# Fitting a minibinder to an RNA-binding domain

How do you grip a surface where flat aromatic rings lie among charged side chains and polar loops? The rings offer greasy area to cover, but every polar group we bury gives up water and needs a new partner.

That is the problem posed by our target, a sequence from the multiple RNA-binding domain-containing protein 1-like of Pentapetalae. Our 79-residue minibinder meets it with two helices and their connecting loop. None of these binders has been made or tested; structures and binding effects alike are computed.

Target: MLSFVLQSRSLFVKNLNFKTSDEALRKYFSEQIKEGKVLSVRVKKHLKNGKNVSMGFGFLELDSVETAANVCRDLQGTVLDGHALILQLCHAKKDDQVRKNVDKDR

Starting binder: SRRMLRETERLYRIQKENLVLAKDVFDDFMKKKRAAGGSLPGDIIEAGYSVEETMKEQIRQQTRVIALLKKRIAELKQQ

Predicted structure:
Amino acid sequence: MLSFVLQSRSLFVKNLNFKTSDEALRKYFSEQIKEGKVLSVRVKKHLKNGKNVSMGFGFLELDSVETAANVCRDLQGTVLDGHALILQLCHAKKDDQVRKNVDKDR
Amino acid sequence: SRRMLRETERLYRIQKENLVLAKDVFDDFMKKKRAAGGSLPGDIIEAGYSVEETMKEQIRQQTRVIALLKKRIAELKQQ
Repeated sequence: MLSFVLQSRSLFVKNLNFKTSDEALRKYFSEQIKEGKVLSVRVKKHLKNGKNVSMGFGFLELDSVETAANVCRDLQGTVLDGHALILQLCHAKKDDQVRKNVDKDR
Repeated sequence: SRRMLRETERLYRIQKENLVLAKDVFDDFMKKKRAAGGSLPGDIIEAGYSVEETMKEQIRQQTRVIALLKKRIAELKQQ
């Protein structure tokens, strides 16, 4: 039974235009989110011929589990750089649990 | 309408360009994975997602979108 790890602050973002940079991704979601904050973004890169090239997917980390769930629902299929994005909640990890506990200590 | 046709053609070109790039990156990733004996550090990414499986599905999805756009373009040209 995995009920305690079903929620995550992270979203798996698929179908990114290969031109979409980390900065563009962060800016887009920061502007679209009504409540909450984007803590970090990462476009997955592959090293080819000495250059890091996009693999067309990445991850968002939001400030809370609720924000991540809301963004995944409300911005599903949102268009960035001509691509309709596919959003998926990540499975919660122990790292997410530890970070949630740290947030509580504030 | 001609505006709708032009926009659909623009989206088609964007998707086709991205499919070429996706295949190029995937082919390079797979070449390196095979050269490493079928296991490559970084193939498993956050939350246990596989790069290989993610790229396969992404390429499949992009191919489907391109086919739909091509069909839509043909429909718009007949209006």

Each step mutates the best design so far, which I'll call the incumbent.

## 1. Gln15Asn

The Gln15Asn variant is predicted to engage the target about as strongly as the incumbent. The shorter amide, in helix 1, keeps the hydrogen bond to the backbone of target Gly82 but stops resting against His83. That packing seems to matter little, and we keep glutamine.

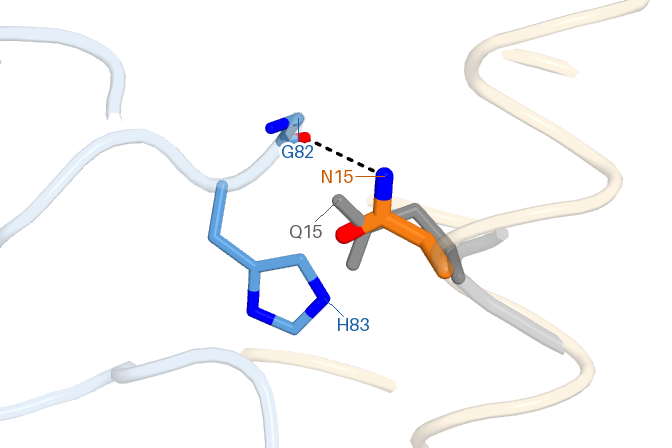
Gln15Asn beside target Gly82 and His83, with the old side chain gray, the new one orange and target residues blue. Dashes in these pictures mark polar contacts in a single prediction; only those that persist from model to model count as bonds in the text.

## 2. Ile45Leu and Ala47Asn

I'd call Ile45Leu with Ala47Asn a predicted winner for binding. Both sit in the binder's loop. Leucine keeps isoleucine's contacts with target Lys44, Phe57 and Phe59 and adds Phe12. Asparagine reaches target Phe59 as well as Cys90, which alanine already touches.

Fuller coverage of the aromatic rings plausibly outweighs some packing lost along helix 1, though I can't credit either mutation alone. Both carry forward.

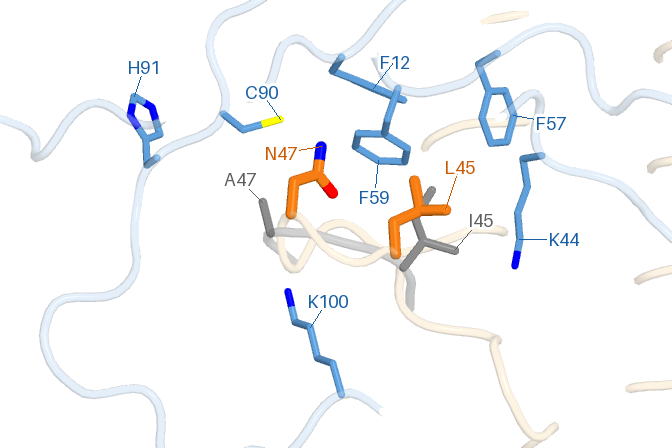
Ile45Leu and Ala47Asn among target Phe12, Lys44, Phe57, Phe59 and Cys90.

## 3. Gln15Asn

With Gln15Asn on this new incumbent, predicted binding holds roughly steady. Glutamine now only grazes target Asn15 and His83, and asparagine only grazes Gly82 and His83. Binder Asn18 also loses its hydrogen bond to target Asn17, at no evident cost. Glutamine stays.

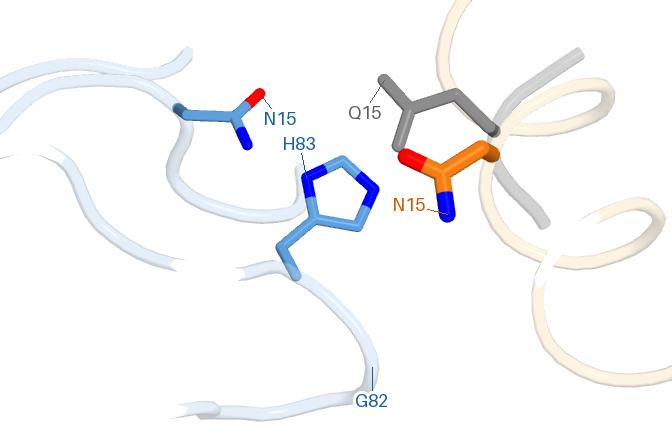
Gln15Asn near target Asn15, Gly82 and His83.

## 4. Leu11Ile and Gln58Glu

The variant with Leu11Ile and Gln58Glu is expected to engage the target less strongly than the incumbent. In helix 1, isoleucine scarcely reaches target Gly82, where leucine sits snugly. In helix 2, glutamine touches target Phe18 and hydrogen-bonds to the Met55 backbone; glutamate instead lies against target Lys14 and Phe57 and bonds to the Asn15 backbone.

The cost could come from looser packing or from trading a neutral amide for a charge. We take neither mutation.

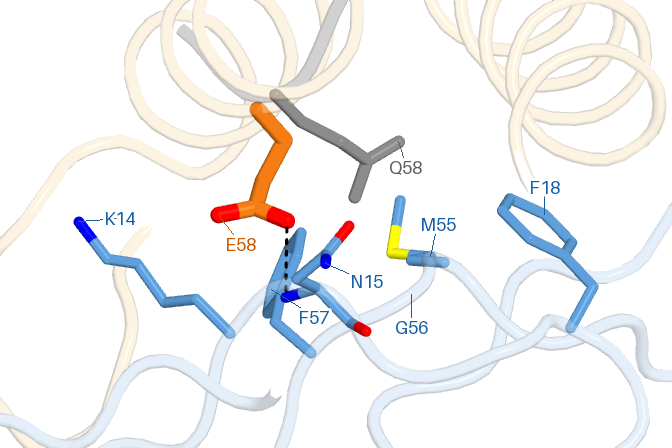
Gln58Glu with target Lys14, Asn15, Phe18, Met55 and Phe57.

## 5. Phe29Arg

I'd call Phe29Arg neutral for predicted binding. At this helix 1 position, both side chains lean on target His46, so arginine's long chain and flat tip can apparently stand in for a ring. The incumbent stays.

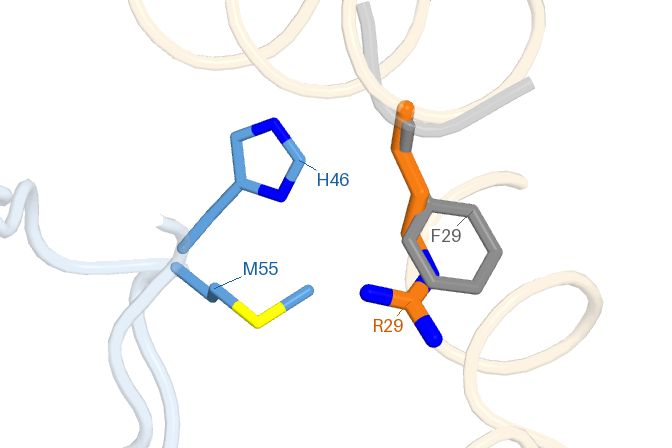
Phe29Arg beside target His46 and Met55.

## 6. Asn47Pro

With Asn47Pro, modelled binding weakens. The loop's asparagine lies against target Phe59 and Cys90, whereas proline merely brushes His91. Proline also restricts the backbone, which may reshape the loop. A new hydrogen bond from the backbone of binder Gly42 to target Lys44 apparently can't compensate, so we keep asparagine.

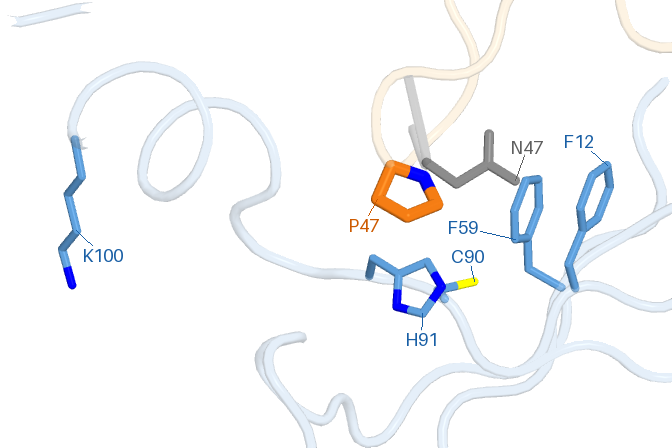
Asn47Pro with target Phe59, Cys90 and His91.

## 7. Thr54Met and Gln58Phe

The variant with Thr54Met and Gln58Phe is predicted to engage the target far less strongly than the incumbent. Yet both helix 2 positions touch more: methionine adds target Lys14 to threonine's Phe12 and Phe57, and phenylalanine spreads over target Asn15, Phe18, Met55 and Gly56.

What do we give up? Glutamine's hydrogen bond to the target backbone goes, binder Glu46 loses its salt bridge to target Arg42, and binder Glu46 and Asn47 both leave target Phe59. Perhaps the added bulk displaces the loop, though either mutation could be responsible. We drop both.

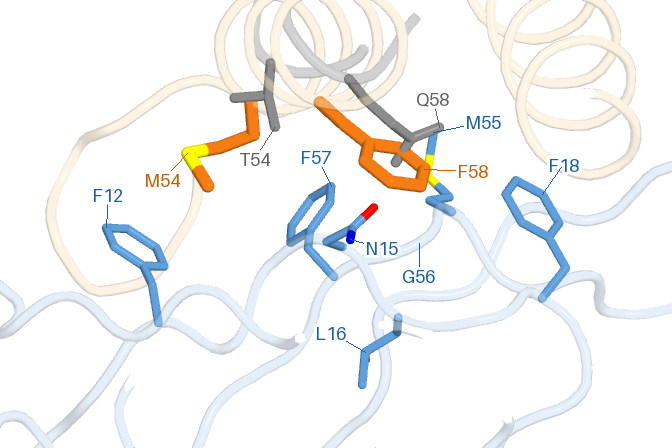
Thr54Met and Gln58Phe among target Phe12, Asn15, Phe18, Met55, Gly56 and Phe57.

## 8. Val25Ile

I'd call Val25Ile neutral for computed binding. One carbon larger, this helix 1 side chain keeps target Phe18 and His46 and trades target Met55 for Val53. That looks like an even hydrophobic exchange, and valine stays.

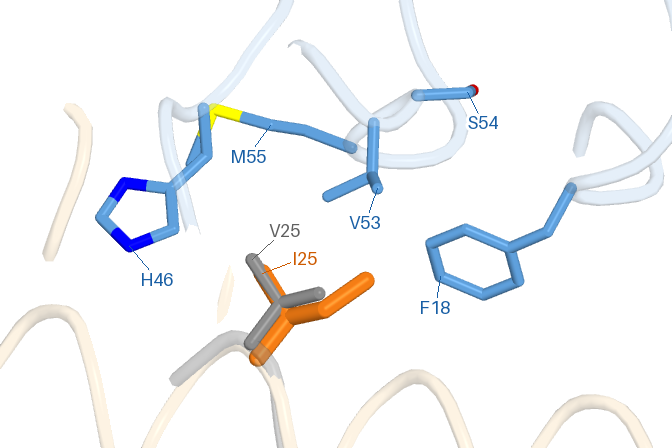
Val25Ile with target Phe18, His46, Val53 and Met55.

## 9. Gln61His

With Gln61His, predicted binding improves. Glutamine, on helix 2, hardly reaches target Ile86, while histidine settles against both Ile86 and Asn15. A flat, polar ring may fill this partly polar spot better than a flexible amide.

Binder Gln15 and Gln58 also gain hydrogen bonds to the target backbone, at Gly82 and Gly56 respectively, which may contribute. His61 joins the incumbent.

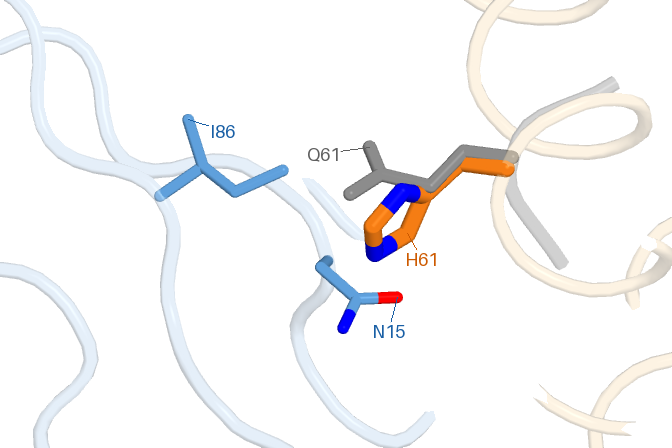
Gln61His beside target Asn15 and Ile86.

## 10. His61Tyr and Lys71Arg

The variant with His61Tyr and Lys71Arg is expected to engage the target about as strongly as the incumbent. Tyrosine covers target Asn15 and Ile86 as histidine does, consistent with a ring suiting this spot. Further along helix 2, neither lysine nor arginine makes lasting contact. The incumbent stands.

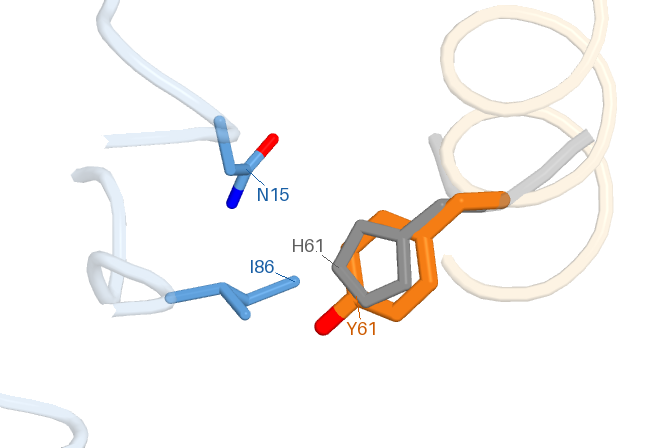
His61Tyr beside target Asn15 and Ile86.

## 11. Asn18Met and Ile44Asp

I'd call Asn18Met with Ile44Asp a predicted loser for binding, by a wide margin. In helix 1, methionine keeps asparagine's packing against target Asn17, Phe18 and His83 but loses the hydrogen bond to Asn17. Binder Gln15 also lets go of target Gly82.

Loop position 44 has no stable target contact either way, though its neighbor Leu45 loses target Phe12. I can't divide the blame, and we discard both mutations.

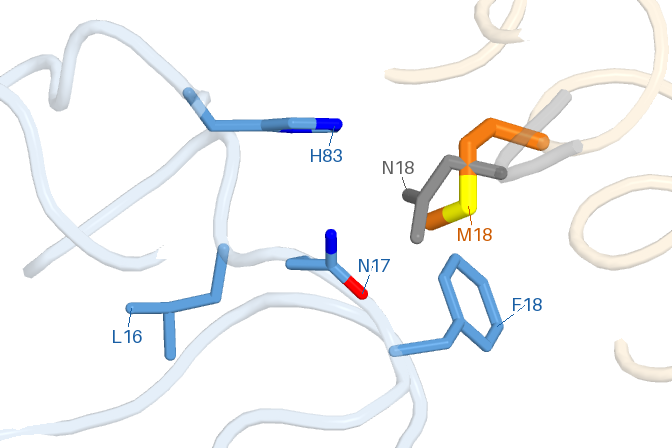
Asn18Met with target Leu16, Asn17, Phe18 and His83.

## 12. Asn18Leu

With Asn18Leu, modelled binding weakens sharply, and here the position changes alone. Leucine is close to asparagine in size and touches the same target residues, but its side chain cannot hydrogen-bond to target Asn17. Binder Gln58 also loses contact with target Phe18 and its bond to Gly56. I infer that this site prefers a polar amide, and we keep it.

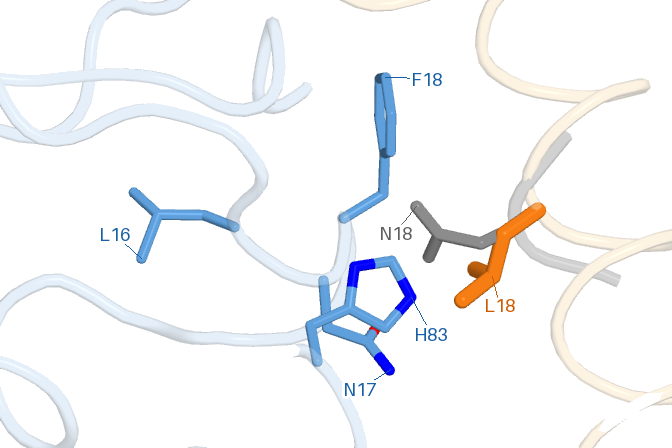
Asn18Leu with target Leu16, Asn17, Phe18 and His83.

## 13. Asn47Pro

The Asn47Pro variant, now carrying His61, is predicted to engage the target less strongly than the incumbent. This time proline does nestle against target Cys90 and His91, but it again gives up Phe59. Those contacts seem a poor substitute for the aromatic ring, so asparagine remains.

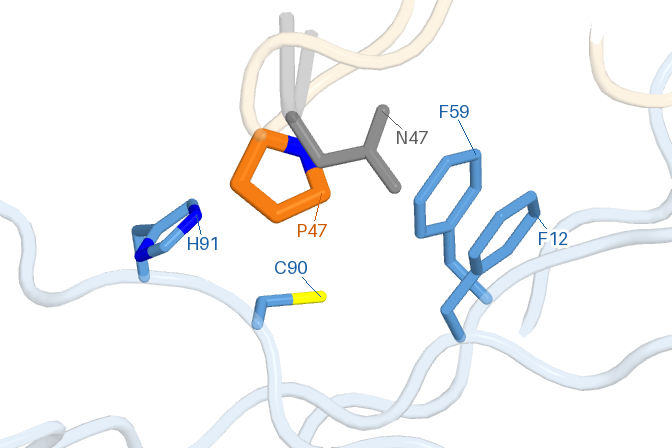
Asn47Pro near target Phe12, Phe59, Cys90 and His91.

## 14. Phe29Leu and Asn47Met

I'd call Phe29Leu with Asn47Met a loser for computed binding. Leucine preserves the contact with target His46, while methionine touches target Cys90 in place of Phe59. That echoes the proline results, but the mutations come together and binder Gln58 rearranges too, so the cause is uncertain. Neither carries forward.

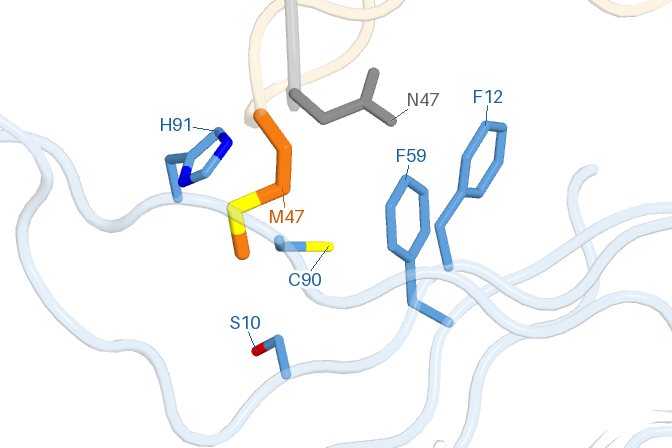
Asn47Met near target Phe12, Phe59, Cys90 and His91.

## 15. Asn18Pro

With Asn18Pro, predicted binding weakens greatly. Proline retains only target His83, losing Phe18 and both the packing and the hydrogen bond with Asn17. Lacking a backbone amide hydrogen, it may also distort helix 1, where binder Gln15 and Val25 lose contacts. We keep asparagine.

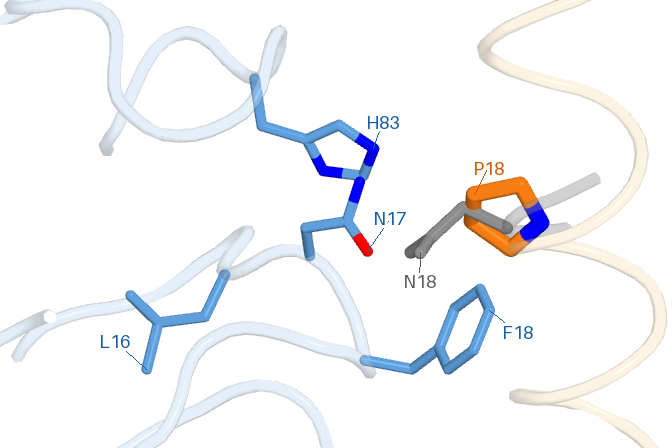
Asn18Pro with target Leu16, Asn17, Phe18 and His83.

## 16. Asn18His

The Asn18His variant is expected to engage the target far less strongly than the incumbent. Histidine still touches target Asn17 and His83, but it loses Phe18 and the hydrogen bond. Polarity alone seems insufficient; size and geometry probably matter too. The incumbent stays.

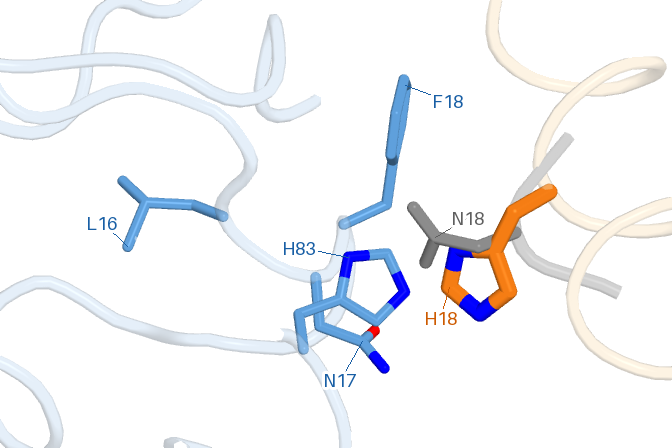
Asn18His with target Leu16, Asn17, Phe18 and His83.

## What this target wants

The best design comes from step 9 and carries Ile45Leu, Ala47Asn and Gln61His. It is predicted to bind far better than the starting binder, with a confidently modelled interface.

Final binder: SRRMLRETERLYRIQKENLVLAKDVFDDFMKKKRAAGGSLPGDILENGYSVEETMKEQIRHQTRVIALLKKRIAELKQQ

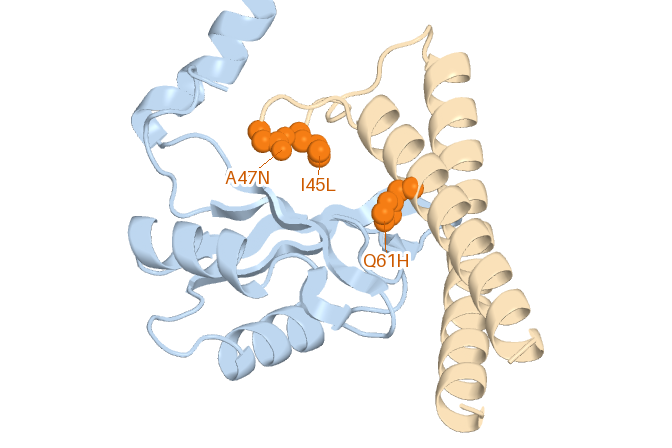
The final complex, with the target pale blue, the binder pale orange and side chains that differ from the start as orange spheres.

In helix 1, the predictions strongly favor a small amide, Asn18, against target Asn17, Phe18 and His83. Its overall fit probably matters, since step 3 loses the hydrogen bond without evident penalty. In the loop, they favor the pair Leu45 and Asn47 over the target's phenylalanines. In helix 2, they favor histidine or tyrosine at position 61, and keeping compact Thr54 together with hydrogen-bonding Gln58.

Around these, the model shows salt bridges from binder Asp24, Glu46 and Glu57 to target Lys48, Arg42 and Lys14, respectively, although no step mutates them. Binder positions 15, 25 and 29 tolerate asparagine, isoleucine and arginine, in that order, without predicted gain.

The predictions argue against replacing binder Asn18, putting proline at position 47, or enlarging positions 54 and 58 together. They favor covering the target's rings while preserving the polar contacts around them.